The target was an addiction module protein from Gammaproteobacteria, or possibly one domain of it. Its site was a mostly helical surface, where a hydrophobic patch lay beside several acidic side chains. The binder was an antibody Fv. All the structures were computed, and every change in binding described here was predicted rather than measured.

The target sequence was: MEVVWSPLALEKLGDAAEFIALDNPVAAKNWINEAFDKTELLGTMPEIGRMVPEMPHTHYREVLFGHYRIIYSLGIEIRILTVRNCRQTLTESDV

The starting antibody was: VH: QVQLVQSGAEVKKPGASVKVSCKASGYNFIFYEIHWVRQAPGQGLEWMGRIQPYEGNTKYAPRLQDRVTMTRDTSTSTVYMELSSLRSEDTAVYYCARSRYQSLAYWGQGTTVTVSS VL: DVVMTQSPLSLPVTLGQPASISCKSSQSLLHSDGHNHLNWFQQRPGQSPRRLIYEASNRDSGVPDRFSGSGSGTDFTLKISRVEAEDVGVYYCMQSLHLSLTFGQGTRLEIK

Structure prediction before any mutation:
Amino acid sequence: MEVVWSPLALEKLGDAAEFIALDNPVAAKNWINEAFDKTELLGTMPEIGRMVPEMPHTHYREVLFGHYRIIYSLGIEIRILTVRNCRQTLTESDV
Amino acid sequence: QVQLVQSGAEVKKPGASVKVSCKASGYNFIFYEIHWVRQAPGQGLEWMGRIQPYEGNTKYAPRLQDRVTMTRDTSTSTVYMELSSLRSEDTAVYYCARSRYQSLAYWGQGTTVTVSS
Amino acid sequence: DVVMTQSPLSLPVTLGQPASISCKSSQSLLHSDGHNHLNWFQQRPGQSPRRLIYEASNRDSGVPDRFSGSGSGTDFTLKISRVEAEDVGVYYCMQSLHLSLTFGQGTRLEIK
């Protein structure tokens, strides 16, 4: 199953990596690689993420990655919708 | 620091094509959209389109869709905008700009394209 | 396309005096995310545009605090509390809620 990143999700991932890089640039590069590796697994295990608790009427799922939530939809393809810090409240406008 | 460095000025004849490059540095290239905006002499700003470098997904202004192509090379962190079937009305300064907060945060220095017979 | 209308188009100002630029959009720019997707840019003579304000009221890094943005929905304002010589140029509003992105006509600020 193909995994497709939205422009919003890529921007959010880039912003998170830049924040990590302020402290440790090597850790930020490794973190990016691990994020892509984790989400690539969704192509073979698309239902491994739980349903997003803030949006129970949607088919959106999430996987946790460090202090971040990776929000995705499951359809013909896996679409990565956004990346959010775990401390932030998620609403439908965030996807 | 984020920098966008564009290719040099071009002089073209009507009916030709031009390809302008925009080399990005100071950030991770694949995460942020690059937009192209042009400005005819003494005129305002016109959005041409954008590219997301991760997979190369594009969106073009409807008026230009048949003539504009945007591509990227991730190994050189470079975006290209090609405009074909040039007309005198295409004489402008062409800017690339990187997104942030879903807006045009960082701009290249501009590339002057002159179309004259 | 969303039409962006600026006024005035020409704005002569005495040094040290305030300046105000209006931008009106043909559609609401207030997204369900709670943000107005309205941006302000400055273009000094011979230079590339520079973003001043994003999300209607957030100043970009390095932008002096004499610049402020306000407004919501369809009506927006850029204010300069005390105009300095370096503020000469053309100011553009831009909506970033809908593709295509669309700009106002520009407001030329000049020192009289």

Numbering runs sequentially along each chain, with no antibody scheme applied. Antibody residues carry the label VH or VL, and all other numbered residues belong to the target.

At the start, VH made nearly all the contacts. In CDR-H1, VH Phe31 lay against the target's Leu10, Leu13, Gly14, Ile32 and Phe36 and formed a backbone hydrogen bond with Glu11, while VH Tyr32 hydrogen-bonded to Asp15. CDR-H2 covered Trp5, Pro7, Leu10 and Phe36, and CDR-H3 reached Glu11. Each round edited the current lead, meaning the best design up to that point.

Round one put threonine in place of VH Phe31 and leucine in place of VH Glu55. Predicted affinity fell sharply, and the antibody could not be placed reliably on the target. The leucine removed a negative charge near Glu2, but small, polar threonine probably could not cover the hydrophobic patch as the ring had. The starting design remained the current lead.

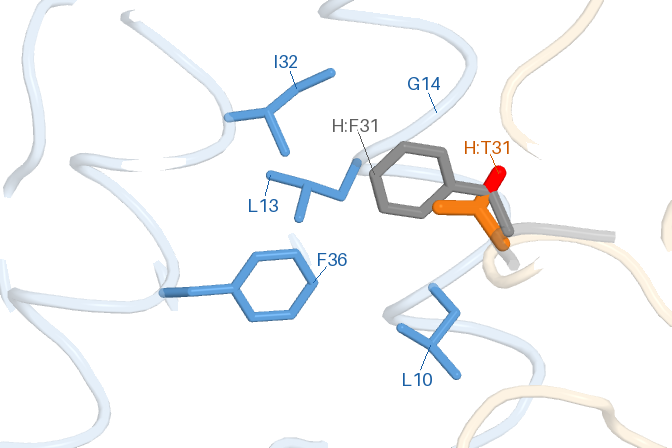
Threonine (orange) in place of VH Phe31 (gray), laid onto the earlier pose, with target Leu10, Leu13, Gly14, Ile32 and Phe36 in blue. Here and below, any dashes link polar atoms that lie close in one sampled model; the text follows the consensus of the predictions, so the two can differ.

With alanine in place of VH Glu33 and arginine in place of VH Tyr54, the modelled interface improved in round two. The alanine gave up the glutamate's contact with Pro7. The arginine lost Trp5 but still rested on Leu10 and Phe36, and VH Gln102 gained a backbone hydrogen bond to Glu11. Both edits made the antibody more positive, which may have suited this acidic site, though neither was tested alone. This became the current lead.

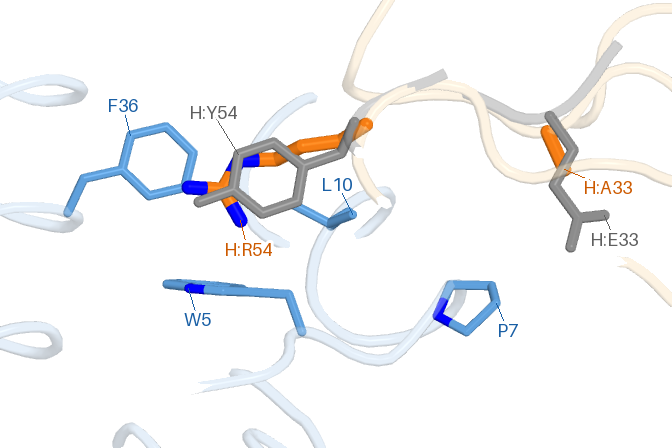
Arginine in place of VH Tyr54 and alanine in place of VH Glu33, with target Trp5, Pro7, Leu10 and Phe36.

Round three tried leucine in place of VH Ile30 and asparagine in place of VH Tyr32, and the predicted effect was strongly negative. No dependable pose emerged. The isoleucine had touched Phe36, while the tyrosine had lain over Glu11 and Gly14 and hydrogen-bonded to Asp15 and Glu18. Asparagine was plausibly too short to span that stretch of helix.

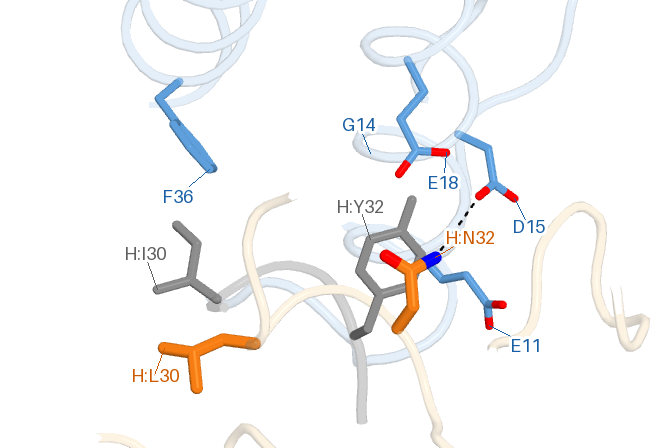
Asparagine in place of VH Tyr32 and leucine in place of VH Ile30, with target Glu11, Asp15, Glu18 and Phe36.

Next came alanine in place of VH Phe31 and asparagine in place of VH Glu55. The modelled interface deteriorated severely, leaving the antibody's position uncertain. In the current lead, the glutamate had touched Trp5 and bonded to its backbone. Disturbing that may have mattered, as may shrinking the ring on the hydrophobic patch to a methyl group.

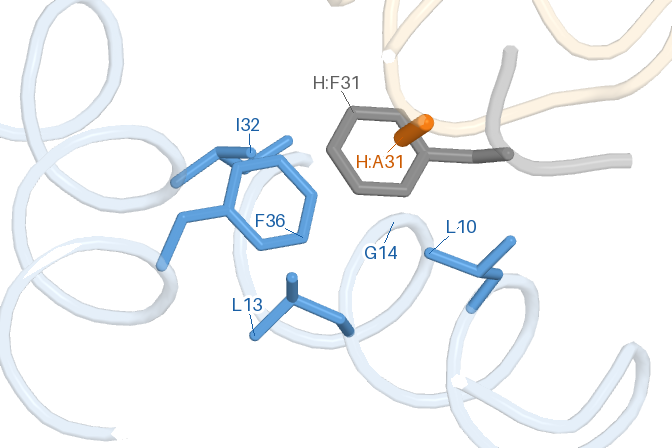
Alanine in place of VH Phe31, with target Leu10, Leu13, Gly14, Ile32 and Phe36.

Leucine in place of VH Tyr32, together with serine in place of VH Arg54, sent predicted affinity steeply down in round five. Without a trustworthy pose, only the old contacts offered clues. A leucine side chain could not hydrogen-bond to Asp15 or Glu18, and serine probably lacked the reach to meet Leu10 and Phe36.

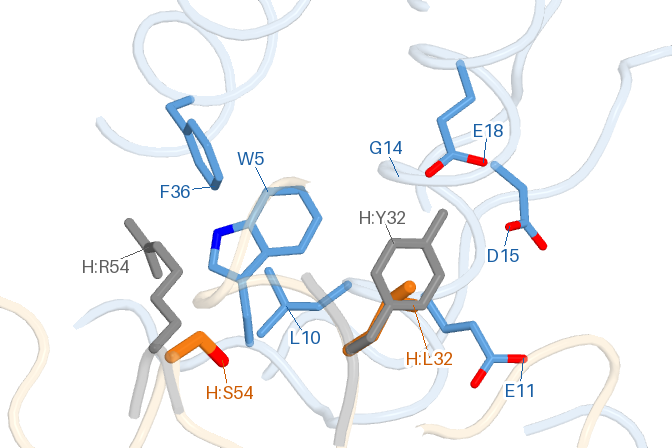
Leucine in place of VH Tyr32 and serine in place of VH Arg54, laid onto the earlier pose, with target Leu10, Asp15, Glu18 and Phe36.

Round six combined leucine in place of VH Phe31 with tyrosine in place of VH Ser99. The predicted effect was heavily negative, and no binding arrangement was convincing. The serine, in CDR-H3, had hydrogen-bonded to Glu11, and a bulky ring may have crowded that spot. This round alone could not separate that from the edit on the hydrophobic patch.

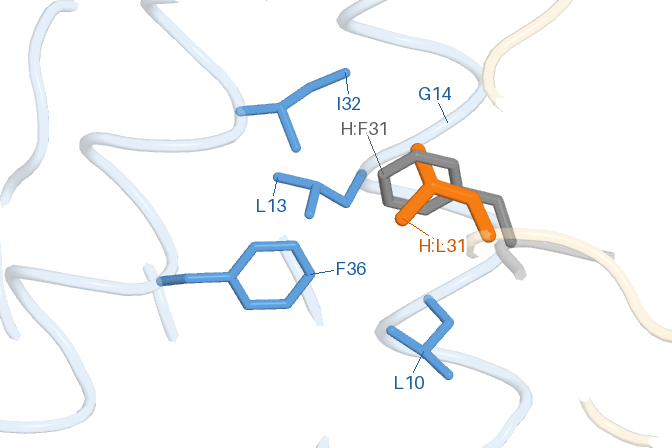
Leucine in place of VH Phe31, with target Leu10, Leu13, Gly14, Ile32 and Phe36.

Round seven combined leucine in place of VH Phe31 with serine in place of VH Tyr101. Predicted affinity rose, and both edits were carried forward. The leucine touched Gly14, Ile32 and Phe36 and kept the backbone bond to Glu11, though it fell short of Leu10 and Leu13. The backbone bond from VH position 101 moved from Glu11 to Asp15, and VH Arg98 gained a salt bridge with Glu18. Leucine could evidently be accommodated, which cast suspicion on the previous round's tyrosine.

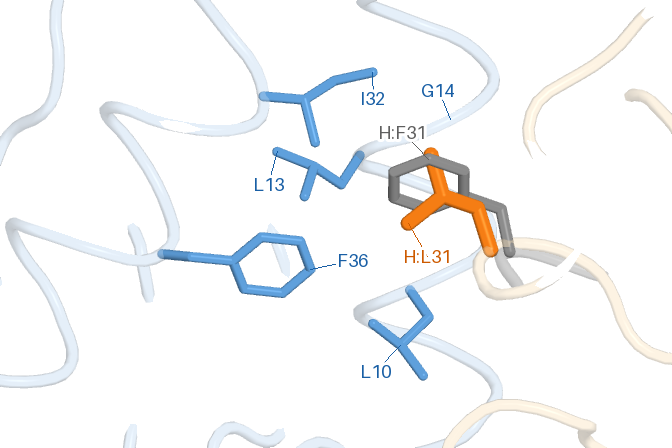
Leucine in place of VH Phe31, shown among target Leu10, Leu13, Gly14, Ile32 and Phe36.

With isoleucine in place of VH Gln52 and tryptophan in place of VL His31, the modelled interface deteriorated in round eight. The isoleucine kept Pro7 but lost Leu10. In CDR-L1, the histidine had bonded to the backbone of Ser93 and touched Asp94, whereas the tryptophan only grazed Ser93 and Val95. VH Leu31 and VH Ser99 also lost their hydrogen bonds to Glu11, suggesting that the disturbance had spread.

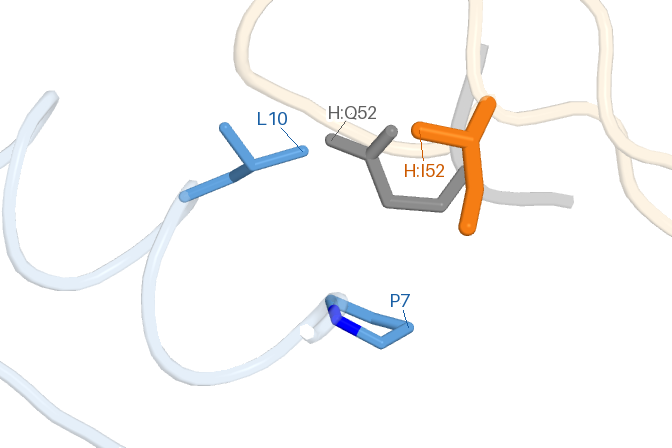
Isoleucine in place of VH Gln52, with target Pro7 and Leu10.

Round nine made a single edit in CDR-H1, phenylalanine in place of VH Asn28, and its predicted effect was positive. The asparagine had merely brushed the target's Ile32, but the ring settled against Ala17, Ala21, Ala28, Lys29 and Ile32. The small alanines probably left a nonpolar surface open enough for a large ring to cover. VH Leu31 now reached Leu10 and Leu13 too, and the backbone bond from VH Ser101 shifted from Asp15 to Glu11. This variant took over as the current lead.

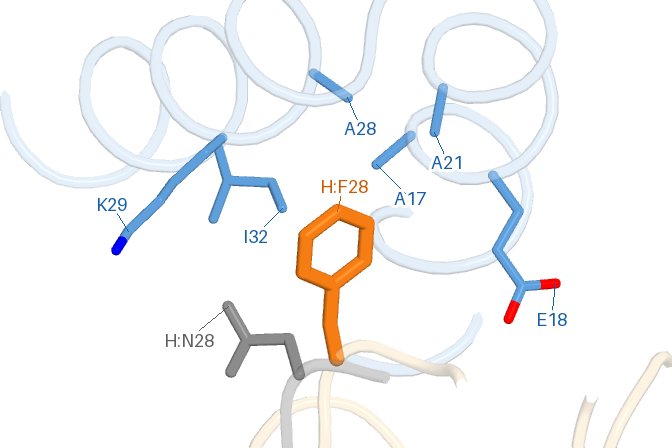
Phenylalanine in place of VH Asn28, with target Ala17, Ala21, Ala28, Lys29 and Ile32.

Phenylalanine in place of VH Leu31 and glutamine in place of VH Tyr32 lowered predicted affinity in round ten. The phenylalanine covered the same residues as the leucine, but without the backbone bond to Glu11. The glutamine kept Gly14 and a hydrogen bond to Asp15 while losing Glu11 and Glu18. Since phenylalanine had served in earlier leads, the missing tyrosine seemed the likelier cause.

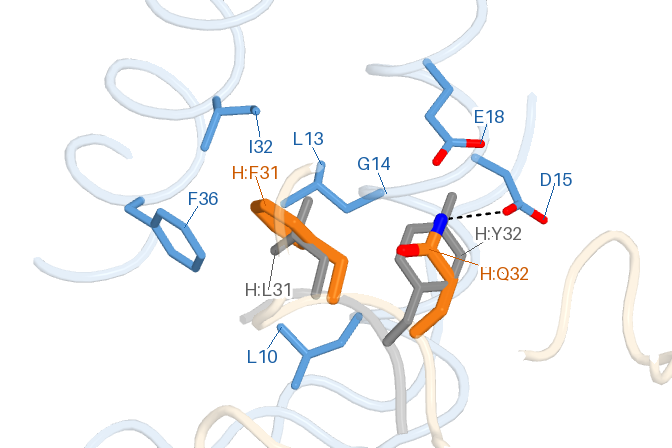
Phenylalanine in place of VH Leu31 and glutamine in place of VH Tyr32, with target Leu10, Gly14, Asp15, Glu18 and Phe36.

Round eleven put proline in place of VH Phe28, and the modelled interface deteriorated. Proline reached only Ile32, leaving the alanines and Lys29 uncovered. Nearby, VH Leu31 slipped off Leu10 and VH Tyr32 no longer lay against Glu18. As a lone edit, this supported the value of the aromatic ring, although proline's constrained backbone may also have altered the loop.

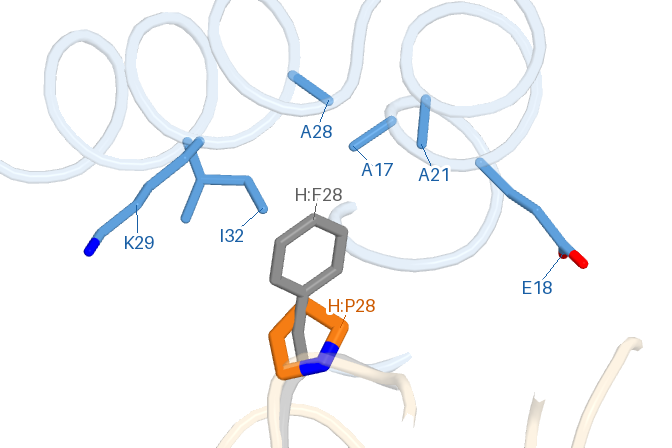
Proline in place of VH Phe28, with target Ala17, Ala21, Ala28, Lys29 and Ile32.

Methionine in place of VH Ile30, in round twelve, left predicted affinity essentially unchanged. Both side chains only skimmed Leu10, so there was apparently little to gain or lose by exchanging them. The current lead kept its isoleucine.

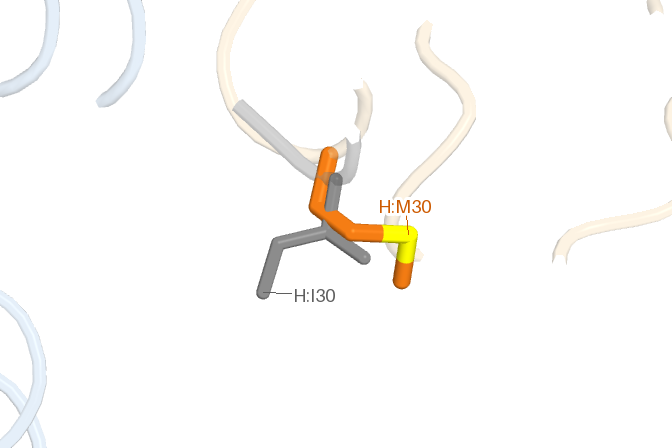
Methionine in place of VH Ile30, with no target residue near enough to be drawn.

For glutamate in place of VH Ser99 and arginine in place of VH Gln102, tried in round thirteen, the predicted effect was negative. The serine's hydrogen bond to Glu11 gave way to a close approach between like charges, which presumably repelled. The arginine hardly met Glu11, whereas the glutamine had made a backbone bond to it and touched Leu8. CDR-H1 also lost hydrogen bonds to Glu11, Gly14 and Glu18.

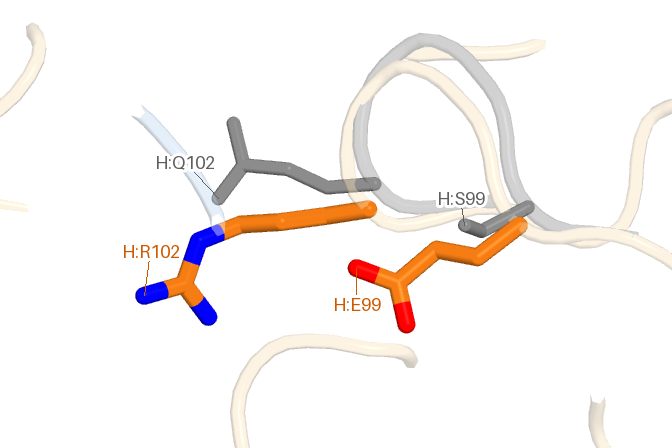
Arginine in place of VH Gln102 and glutamate in place of VH Ser99, with the old binder laid onto the new pose and no target residue close enough to draw.

Round fourteen brought tryptophan in place of VH Leu31 and leucine in place of VH Tyr32. Predicted affinity fell a long way, and the complex could not be modelled with confidence. Tryptophan may have been too large for the patch around Gly14, but removing the tyrosine's bonds to Asp15 and Glu18 was an equally reasonable explanation.

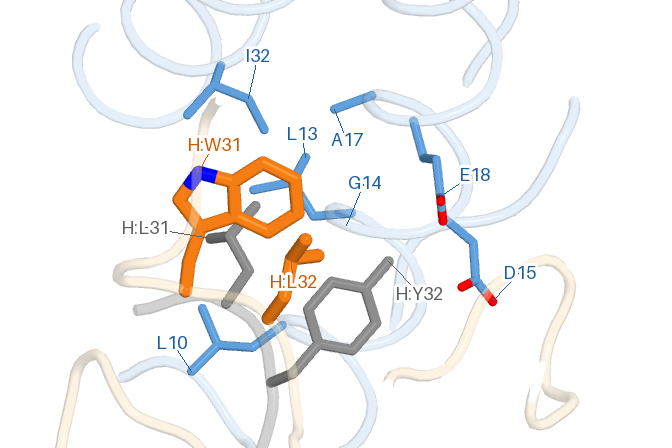
Tryptophan in place of VH Leu31 and leucine in place of VH Tyr32, with target Leu10, Leu13, Gly14, Asp15 and Glu18.

With lysine in place of VH Leu31 and methionine in place of VH Arg54, the modelled interface deteriorated drastically in round fifteen. No reliable pose was found. In the old arrangement, lysine would have carried a charge into the hydrophobic patch, a likely penalty even on an acidic target. Methionine might still have met Leu10 and Phe36, but lacked the arginine's charge.

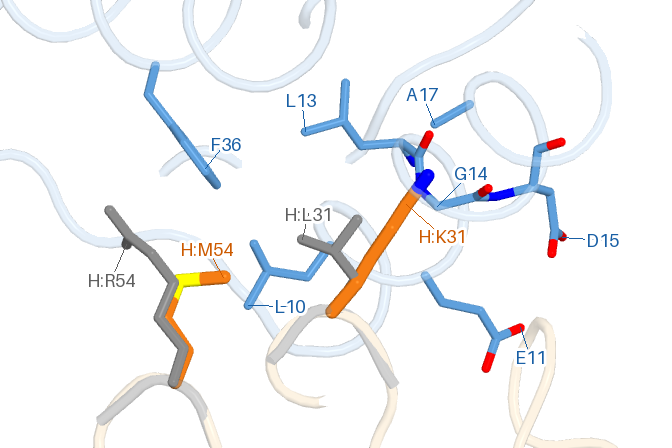
Lysine in place of VH Leu31 and methionine in place of VH Arg54, laid onto the earlier pose, with target Leu10, Leu13, Gly14 and Phe36.

Round sixteen edited CDR-H3, with proline in place of VH Arg98 and phenylalanine in place of VH Ser99, and predicted affinity fell. The salt bridge from VH position 98 to Glu18 vanished, and the phenylalanine leaned on Glu11 where the serine had hydrogen-bonded. VH Ser101 lost its bond to Glu11 as well. Nonpolar contact appeared to be a poor substitute for polar partners at these acids.

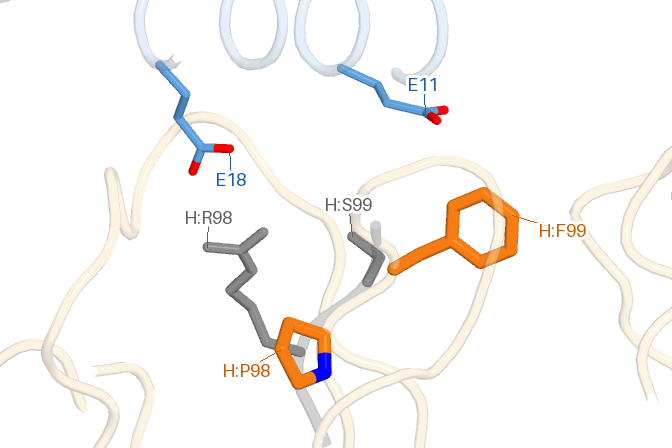
Phenylalanine in place of VH Ser99 and proline in place of VH Arg98, with target Glu11 and Glu18.

Asparagine in place of VH Tyr32 and tryptophan in place of VH Gln52 had a large negative predicted effect in round seventeen. The pose was too uncertain to interpret. Asparagine again removed the ring that had stretched from Glu11 to Glu18, and tryptophan may not have fitted where the glutamine had met Pro7 and Leu10.

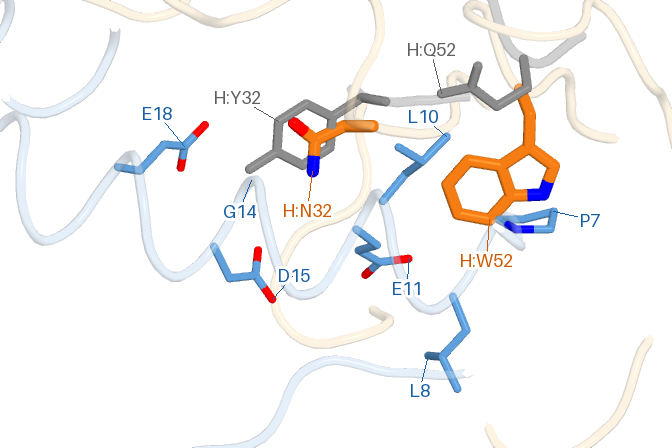
Asparagine in place of VH Tyr32 and tryptophan in place of VH Gln52, with target Pro7, Leu10, Glu11, Asp15 and Glu18.

Round eighteen put tyrosine in place of VH Arg54 and lysine in place of VH Gln102. The modelled interface deteriorated. The tyrosine regained Trp5 alongside Leu10 and Phe36, but the lysine held neither Leu8 nor Glu11, and VH Arg100 lost a salt bridge with Glu18. Those losses in CDR-H3 may have outweighed the added contact.

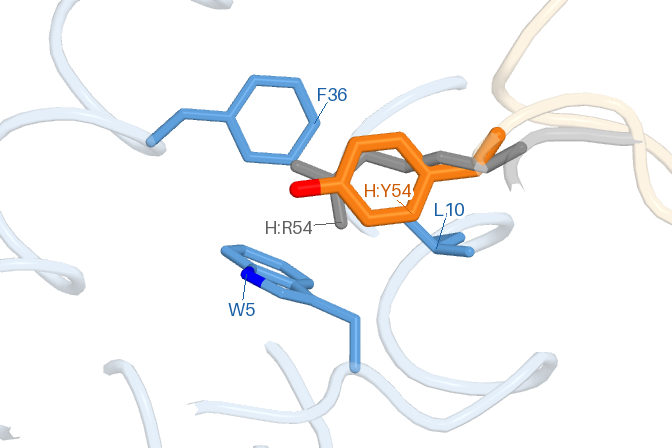
Tyrosine in place of VH Arg54, with target Trp5, Leu10 and Phe36.

The best design overall was the one from round nine. It carried phenylalanine in place of VH Asn28, leucine in place of VH Phe31, alanine in place of VH Glu33, arginine in place of VH Tyr54 and serine in place of VH Tyr101, with VL unchanged. Its predicted affinity stood far above that of the start, and its interface was modelled with moderate confidence.

Its sequence was: VH: QVQLVQSGAEVKKPGASVKVSCKASGYFFILYAIHWVRQAPGQGLEWMGRIQPREGNTKYAPRLQDRVTMTRDTSTSTVYMELSSLRSEDTAVYYCARSRSQSLAYWGQGTTVTVSS VL: DVVMTQSPLSLPVTLGQPASISCKSSQSLLHSDGHNHLNWFQQRPGQSPRRLIYEASNRDSGVPDRFSGSGSGTDFTLKISRVEAEDVGVYYCMQSLHLSLTFGQGTRLEIK

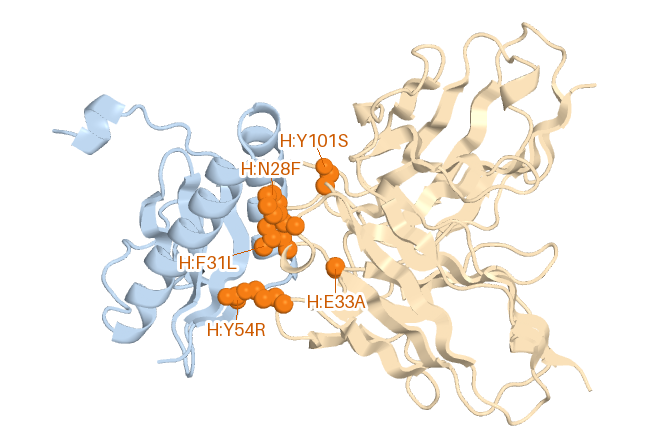
The whole final complex, with the target in pale blue, the antibody in pale orange and the side chains that differ from the start as orange spheres.

What did this target want from a binder? On its nonpolar surface, the predictions favored an aromatic ring at VH position 28, over the alanines, and leucine or phenylalanine at VH position 31, against the patch around Gly14, Ile32 and Phe36. Alongside, they favored VH Gln52 against Pro7 and Leu10, and VH Arg54 against Leu10 and Phe36, accompanied by a small, neutral VH Ala33.

Along the acidic face, they favored polar partners. VH Tyr32 supplied both a ring to lie on the helix and hydrogen bonds to Asp15 and Glu18. VH Arg98 and VH Arg100 paired with Glu18, while the small VH Ser99 and backbone bonds from VH Ser101 and VH Gln102 held Glu11.

The predictions went against variants that replaced VH Tyr32, VH Gln52 or VH Gln102, put a small, charged or very large residue at VH position 31, or placed an acid or a bulky ring at VH position 99. Those lessons were inferred from paired edits. The preference that single edits supported directly was for phenylalanine at VH position 28, a large hydrophobic side chain covering the target's alanine-rich surface.